Swapping residues in a minibinder against a Panacea domain-containing protein

The target is a Panacea domain-containing protein from Flavobacteriaceae, possibly a single domain of it: MQEKAMDINLLKIENAILFFIEKNGGSIDKMKLMKLLWLSDRLHLSKYGRLILKDRYYAMPYGPVPSTAFDICKRRKEDYIIIKGNNIESERKCDQNFFSKSDLKIMNSIWEKFKNISSLDFSNYSHKYPEWLRFEKYLNDKNAPKSYDIVIQDFFEFPDLSEFSDLLTEEDIALSKKEFNVNNSIQNFLK

The starting binder, which is the first baseline: MKLSKVVKKLMRKHLAALKTYTGPDSEKAFQIFLEEHKEEIKNLSSDEVKEYLKLLKYVKRIAKRNEYPEKVIEALEKEIEKLEKRR

This is the structural model for those sequences.
Amino acid sequence: MQEKAMDINLLKIENAILFFIEKNGGSIDKMKLMKLLWLSDRLHLSKYGRLILKDRYYAMPYGPVPSTAFDICKRRKEDYIIIKGNNIESERKCDQNFFSKSDLKIMNSIWEKFKNISSLDFSNYSHKYPEWLRFEKYLNDKNAPKSYDIVIQDFFEFPDLSEFSDLLTEEDIALSKKEFNVNNSIQNFLK
Amino acid sequence: MKLSKVVKKLMRKHLAALKTYTGPDSEKAFQIFLEEHKEEIKNLSSDEVKEYLKLLKYVKRIAKRNEYPEKVIEALEKEIEKLEKRR
């Protein structure tokens, strides 16, 4: 049962990857993909109180990164996902049956907002966010580790909320933050 | 009030399923869970039903807010209704 649940979660992450590959015509830059996944998750958390992906996030030199999604893009795990240099490719379409309607709404909206951004510009854009800025000093130190566990609470803070006024209100964020904290309390209680 | 080991187990599994099955398969996963734990649920004490019911209402609230399929929301409502009659 736990192994089946882990397999489903992996398939969900792979299909989120396929979603953005498909949107970009069958091939996408790996670093741009990481930022699309990161931004989708932080927006969904802030609007709906839940991350889309059950993944761990790290602050790295080029911005926030979902760990499992990043590993998939470094190592071939499935025959239908092909790694070519900086790009990840697939002819397979996303199986949207892994996602709630709110998941798909956010991923579509983030794609539409950021589809034309370059990988470098997206990396620089992500450096404005508190989950990365918390570790900026250490990430700029050549003698320090190159990745740090992101504090998920930072996903509720926006450097410029007006960019997302069509998707998200301050009231959404407040409710989602409260719900996230309640969920954490419930899980600790159950231990 | 302390939670029994059975209620904690059921609650942990519901929360895990909620995070895993977010699309059309969520209703099927819920029905399989109900059948797998049918006897444990049947044998819950009155106090255990009260605590388990609080969890199911929380699970339903999350599923509705996150726009999970109507079928799983309806299945949750039916189970909640059954349990409320036992209280």
């Amino acid at each position: 049962m736990q192994e089946k649940a882990m397999d489903i979660n992996l398939l969900k992450i792979e299909n989120a990857i396929l979603f953005f590959i498909e949107k970009n015509g069958g091939s996408i830059d790996k670093m741009k993909l990481m930022k699309l996944l990161w931004l989708s998750d932080r927006l969904h958390l802030s609007k709906y109180g839940r991350l889309i992906l059950k993944d761990r996030y790290y602050a790295m030199p080029y911005g926030p990164v979902p760990s499992t999604a990043f590993d998939i893009c470094k190592r071939r795990k499935e025959d239908y996902i092909i790694i070519k240099g900086n790009n990840i490719e697939s002819e397979r379409k996303c199986d949207q049956n892994f996602f709630s309607k709110s998941d798909l709404k956010i991923m579509n909206s983030i794609w539409e907002k950021f589809k034309n951004i370059s990988s470098l510009d997206f990396s620089n854009y992500s450096h404005k966010y508190p989950e990365w800025l918390r570790f900026e000093k250490y990430l700029n130190d050549k003698n320090a580790p190159k990745s740090y566990d992101i504090v998920i609470q930072d996903f509720f803070e926006f450097p410029d909320l007006s960019e997302f006024s069509d998707l998200l209100t301050e009231e959404d964020i407040a409710l989602s933050k409260k719900e996230f904290n309640v969920n954490n309390s419930i899980q600790n209680f159950l231990k | 009030m302390k939670l029994s080991k059975v209620v904690k187990k059921l609650m942990r599994k519901h929360l895990a399923a909620l995070k895993t099955y977010t699309g059309p398969d969520s209703e099927k996963a819920f029905q399989i869970f109900l059948e797998e734990h049918k006897e444990e649920i049947k044998n819950l004490s009155s106090d255990e039903v009260k605590e388990y019911l609080k969890l199911l209402k929380y699970v339903k609230r999350i599923a509705k807010r996150n726009e999970y399929p109507e079928k799983v929301i309806e299945a949750l409502e039916k189970e909640i209704e059954k349990l409320e009659k036992r209280r």

All structures and effects on binding described here are computed, not measured.

What does T22P/G23M do in the loop after the binder's first helix?

Result: The mutant is predicted to bind much worse. Thr22 hydrogen-bonds to the target's Lys12, Phe98 and Ser100, whereas Pro22, with neither hydroxyl nor backbone NH, only rests against Ser100. Met23 puts bulk against the target's Ile8 and Phe98, where glycine made little contact, and the binder's Thr20 and Tyr21 each lose a contact. This pair alone cannot show which swap is responsible.

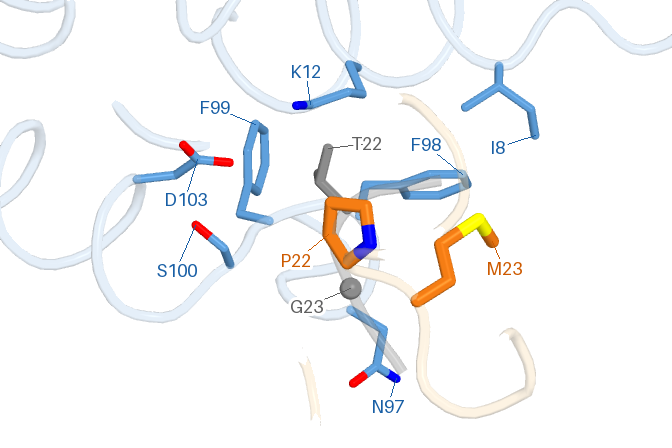
T22P/G23M near the target's Ile8, Lys12, Phe98 and Ser100, with old side chains gray, new ones orange and target residues blue. Each close-up shows one of several predicted models, with close polar atoms joined by dashes; the text goes by what most predictions agree on, which may be fewer bonds.

How does A16F, in the first helix, fare?

Result: It is predicted to bind worse. Ala16 has no lasting contact with the target, while Phe16 reaches the target's Ala5. So small a partner probably offers little shelter to a large hydrophobic ring.

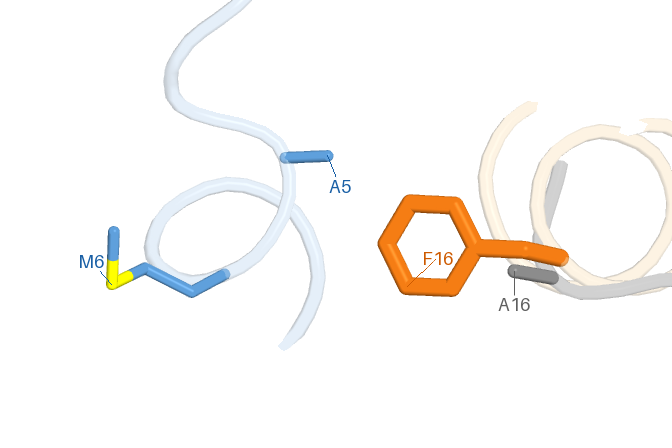
A16F with the target's Ala5 and Met6.

What follows from R65Q/E67D, in the third helix and the loop beyond it?

Result: Predicted binding is far worse. Arg65 hydrogen-bonds to the target's Ser176 and the backbone of Lys47 and Tyr48, lies along Tyr48 and Leu175, and forms a salt bridge with Glu179. Glu67 pairs with the target's Lys105 and bonds backbone to backbone with Lys101. Both swaps shorten a side chain, and one removes a charge, but the mutant cannot be placed reliably, so its contacts are unknown.

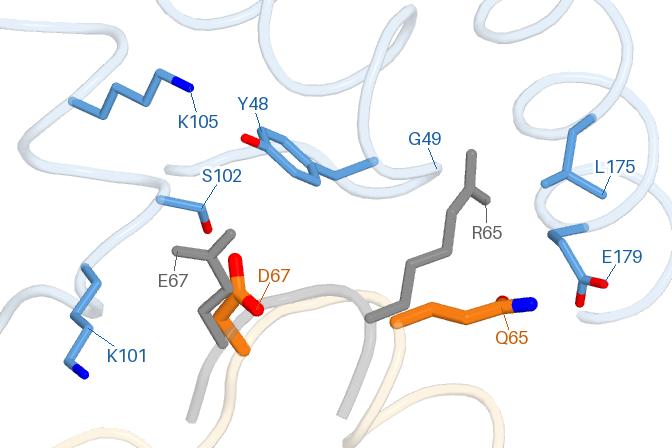
R65Q/E67D with the target's Tyr48, Lys101, Lys105 and Glu179.

What is the effect of K13E, in the first helix?

Result: This mutant is predicted to bind worse. Neither lysine nor glutamate keeps hold of the target here, so the contacts do not explain the cost of reversing the charge.

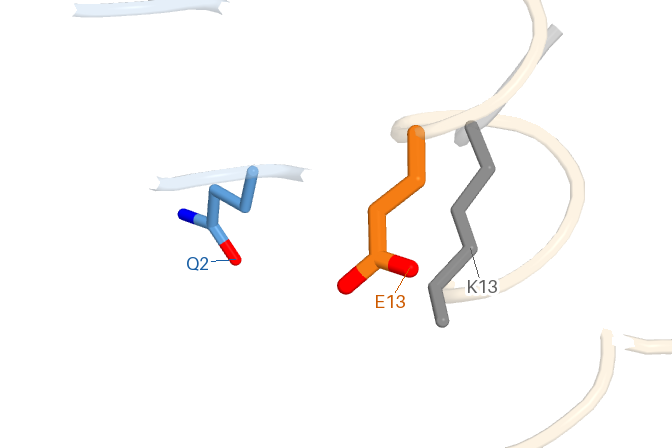
K13E with the target's Gln2.

How does L15S, in the same helix, compare with the baseline?

Result: The swap is predicted to make binding worse. Leu15 only brushes the target's Asn183, Ile186, Gln187 and Leu190, and Ser15 gains a hydrogen bond to Gln187. Beside a partly hydrophobic surface, leucine's loose cover may be worth more than a polar bond that water could also supply.

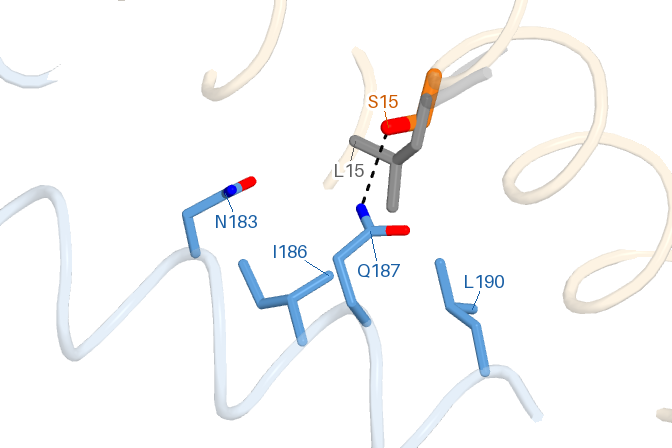
L15S with the target's Asn183, Ile186, Gln187 and Leu190.

What happens with L3I/R65K, near the binder's N terminus and in its third helix?

Result: The pair is predicted to bind worse. Ile3 meets the target's Phe189 as leucine did. Lys65 keeps the Glu179 salt bridge and the Tyr48 contact, but loses Leu175 and arginine's hydrogen bonds to the target. Those losses are the likelier cause, since an amine cannot match the spread of donors on a guanidinium group, though neither swap is tested alone.

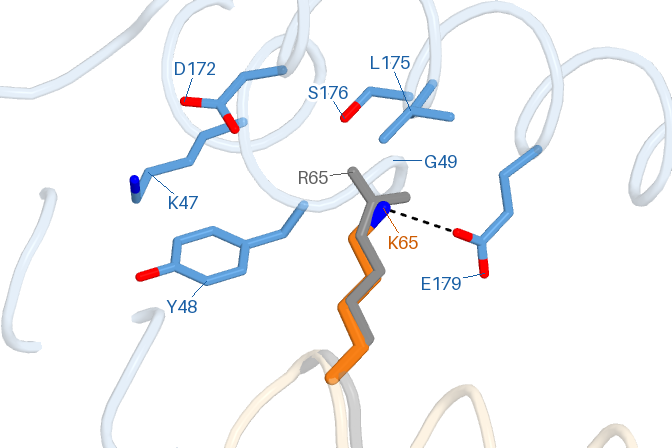
R65K with the target's Lys47, Tyr48, Ser176 and Glu179.

What does R65Q do by itself?

Result: It is predicted to bind much worse. Shorter and neutral, Gln65 merely grazes the target's Tyr48 and Glu179, giving up arginine's hydrogen bonds and salt bridge. This swap could be enough to explain R65Q/E67D, leaving the effect of Asp67 unknown. The site appears to need reach, positive charge and hydrogen-bond donors together.

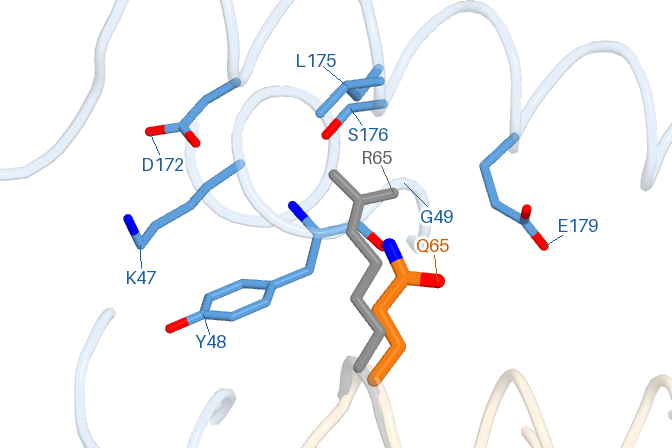
R65Q with the target's Lys47, Tyr48, Leu175, Ser176 and Glu179.

How does Y58L/E67Q, in the third helix and the following loop, turn out?

Result: Far worse binding is predicted. In the baseline, Tyr58 covers the target's Val182, Asn183 and Ile186, and Glu67 pairs with its Lys105. Leucine offers less surface and glutamine no charge, so either could matter. The modelled complex is too uncertain to show new contacts.

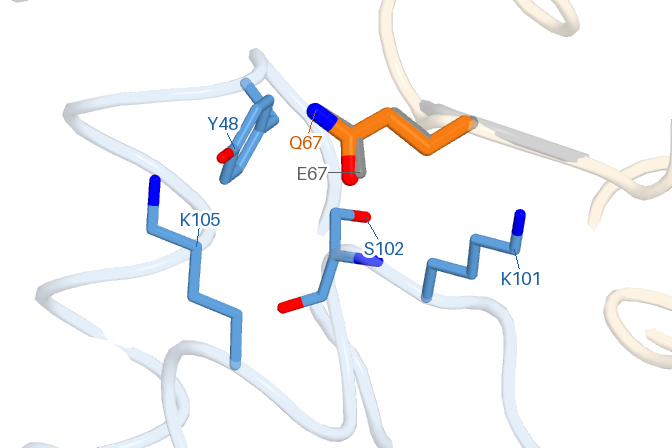
E67Q with the target's Tyr48, Lys101, Ser102 and Lys105.

What comes of K19Y/T20D, in the first helix?

Result: The mutant is predicted to bind better and becomes the baseline. Lys19 hardly engages the target, whereas Tyr19 lies against its Arg50 and Lys54, hydrogen-bonds to Asn183 and bonds to Lys12 through its own backbone. Asp20 keeps threonine's contact with the target's Ile8 but not with Ala5. Trading a positive charge for a ring and adding an acid plausibly suits this basic patch, though the credit cannot be divided. Elsewhere, the binder's Leu15 settles against Ile186 and its Tyr68 against Arg50, while Arg65 loses its salt bridge.

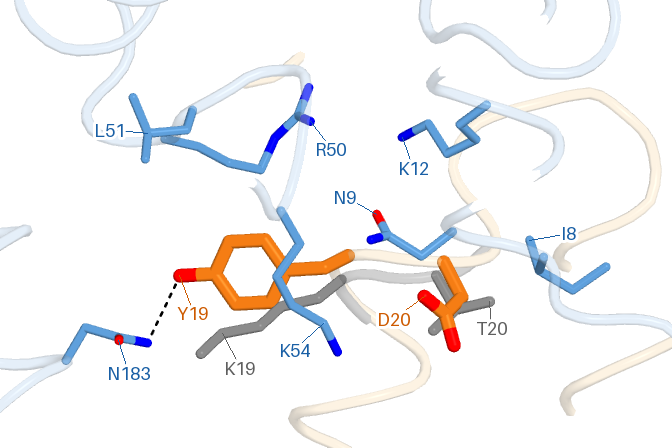
K19Y/T20D with the target's Ile8, Lys12, Arg50, Lys54 and Asn183.

What does R12K/R61L do, with a swap in both the first and third helices?

Result: Predicted binding becomes much worse. Lys12 of the binder still touches the target's Leu190 but lacks arginine's hydrogen bond to its backbone. Arg61 forms a salt bridge with the target's Glu179 in this baseline, and Leu61 makes no lasting contact. The binder's Arg65 regains that bridge, apparently without making up the loss. Either swap, or both, may be responsible.

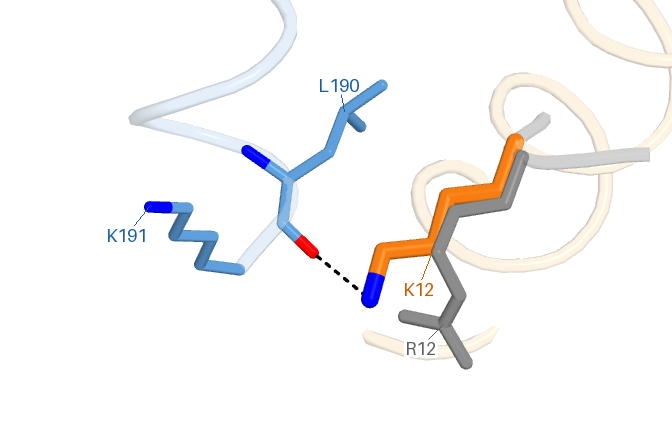
R12K with the target's Leu190 and Lys191.

How does D20Q/N66Y fare, in the first and third helices?

Result: This pair is predicted to bind far worse, and no reliable complex emerges. Asp20 touches the target's Ile8. Asn66 hydrogen-bonds through its side chain to the target's Arg50 and Tyr48 backbone, and through its own backbone to Ser100 and Ser102. A tyrosine may not fit such a close polar network, but the lost charge at position 20 could also contribute.

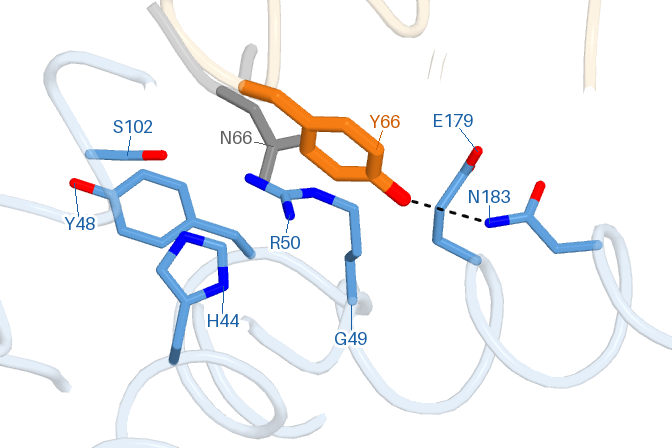
N66Y with the target's Tyr48, Gly49, Arg50 and Ser102.

What is the outcome of D20Y/T22R, where the first helix meets its loop?

Result: The mutant is predicted to bind much worse. Tyr20 touches the target's Ile8, as aspartate does. Arg22 trades threonine's hydrogen bonds for a salt bridge with the target's Asp103, but brings its charge close to Lys12 and Arg50. Repulsion is a plausible cause, especially with the acid at position 20 gone, though the swaps are not separated.

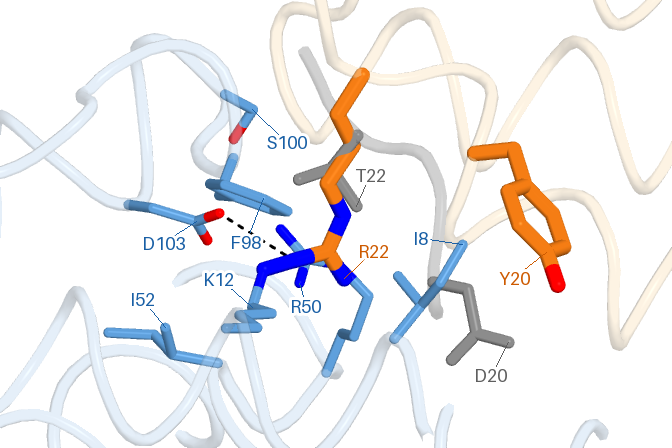
D20Y/T22R with the target's Ile8, Lys12, Arg50 and Asp103.

What does T22P do by itself?

Result: It is predicted to bind better, and joins K19Y/T20D in the baseline. Thr22's hydrogen bonds to the target's Lys12, Phe98 and Ser100 disappear, while Pro22 nestles against Phe98, Phe99 and Ser100. The binder's Glu67 also gains a hydrogen bond to the target's Tyr48. A compact, uncharged ring probably suits this surface and may stiffen the loop. This casts suspicion on Met23 in T22P/G23M, although that mutant had a different baseline.

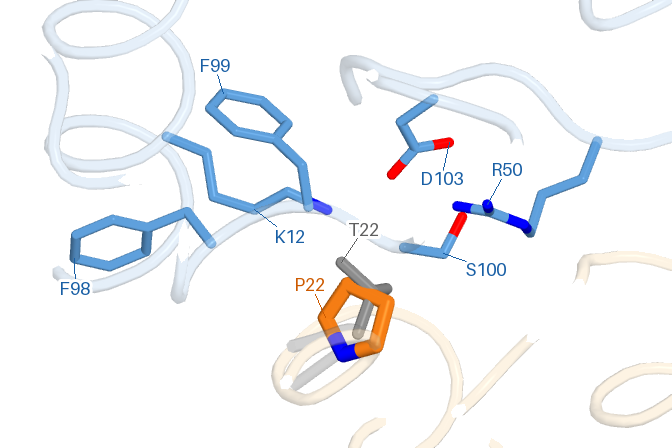
T22P with the target's Lys12, Phe98, Phe99 and Ser100.

What happens with G23N, in the same loop?

Result: The prediction is for much worse binding. Gly23 only skims the target's Asn97, Phe99 and Ser100. Asn23 reaches the target's Phe98, but the binder's Pro22 loses that contact, and Tyr19 loses its backbone bond to Lys12 and its rest against Lys54. As with methionine, a side chain here seems to disturb its neighbours, perhaps because the loop needs glycine's small size or backbone freedom.

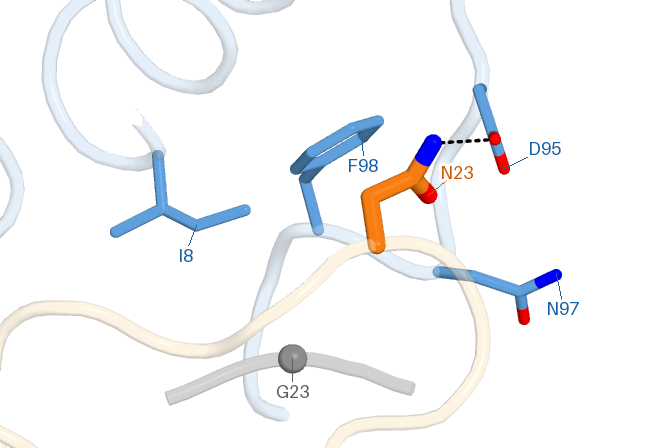
G23N with the target's Ile8, Asn97 and Phe98, the old binder laid onto the new pose.

How does Y58N, in the third helix, compare?

Result: It is predicted to bind worse. Asn58 preserves tyrosine's hydrogen bond to the target's Asn183 but no longer covers Val182 and Ile186. The ring's broad hydrophobic face therefore seems to matter, and new contacts between the binder's first-helix loop and the target's Asn97 and Phe98 do not compensate.

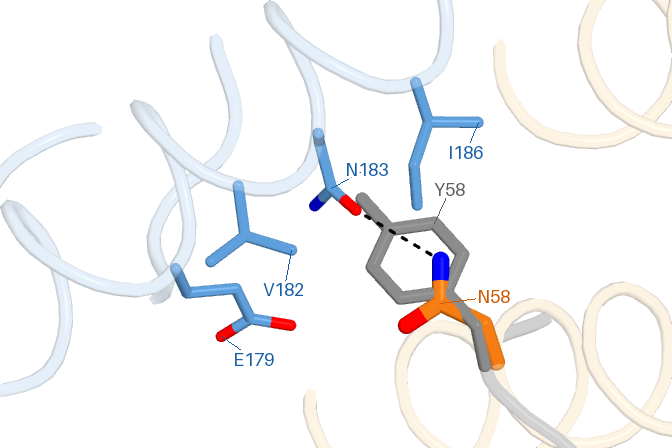
Y58N with the target's Val182, Asn183 and Ile186.

What does A16F do on the present baseline?

Result: Again, the swap is predicted to make binding worse. Ala16 has no lasting contact, and Phe16 only grazes the target's Lys54. Small gains appear elsewhere, while the binder's Arg12 stops resting against the target's Leu190. On both baselines, the ring appears to find no pocket to bury itself in.

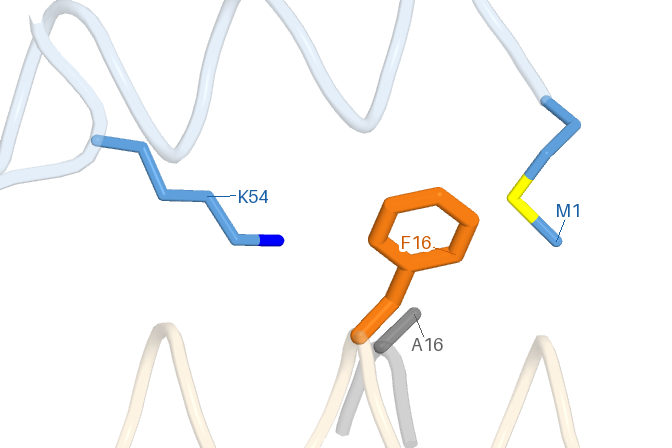
A16F with the target's Met1 and Lys54.

The best design overall carries K19Y/T20D/T22P. It is predicted to bind far better than the starting binder, and its interface is modelled with confidence: MKLSKVVKKLMRKHLAALYDYPGPDSEKAFQIFLEEHKEEIKNLSSDEVKEYLKLLKYVKRIAKRNEYPEKVIEALEKEIEKLEKRR

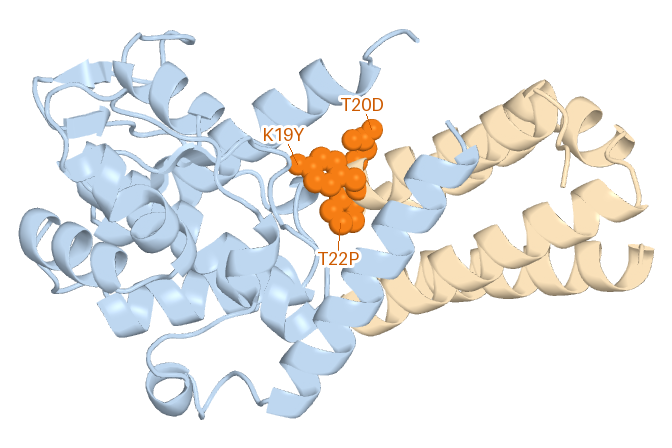
The whole final complex, with the target pale blue, the binder pale orange and side chains that differ from the start as orange spheres.

What does this target want from a binder? The predictions favor arginine at position 65, reaching the target's Lys47, Tyr48, Leu175 and Ser176, and a broad ring at 58 over Val182 and Ile186. Along the first helix and its loop, they favor tyrosine at 19, which finally lies against the target's Asn9, Lys12, Leu53 and Lys54, together with aspartate at 20. Proline at 22 suits the target's Phe98 to Ser100, followed by glycine at 23.

The predictions also support keeping the binder's Arg12 by the target's Leu190, Arg61 by Glu179, Asn66 by Arg50 and Glu67 by Lys105, though these were changed only in pairs. They favor leucine over serine at 15 and, for reasons unclear, lysine over glutamate at 13. They argue against bulk at 16 and 23, shorter side chains at 58 and 65, and probably positive charge at 22, beside the target's Lys12 and Arg50.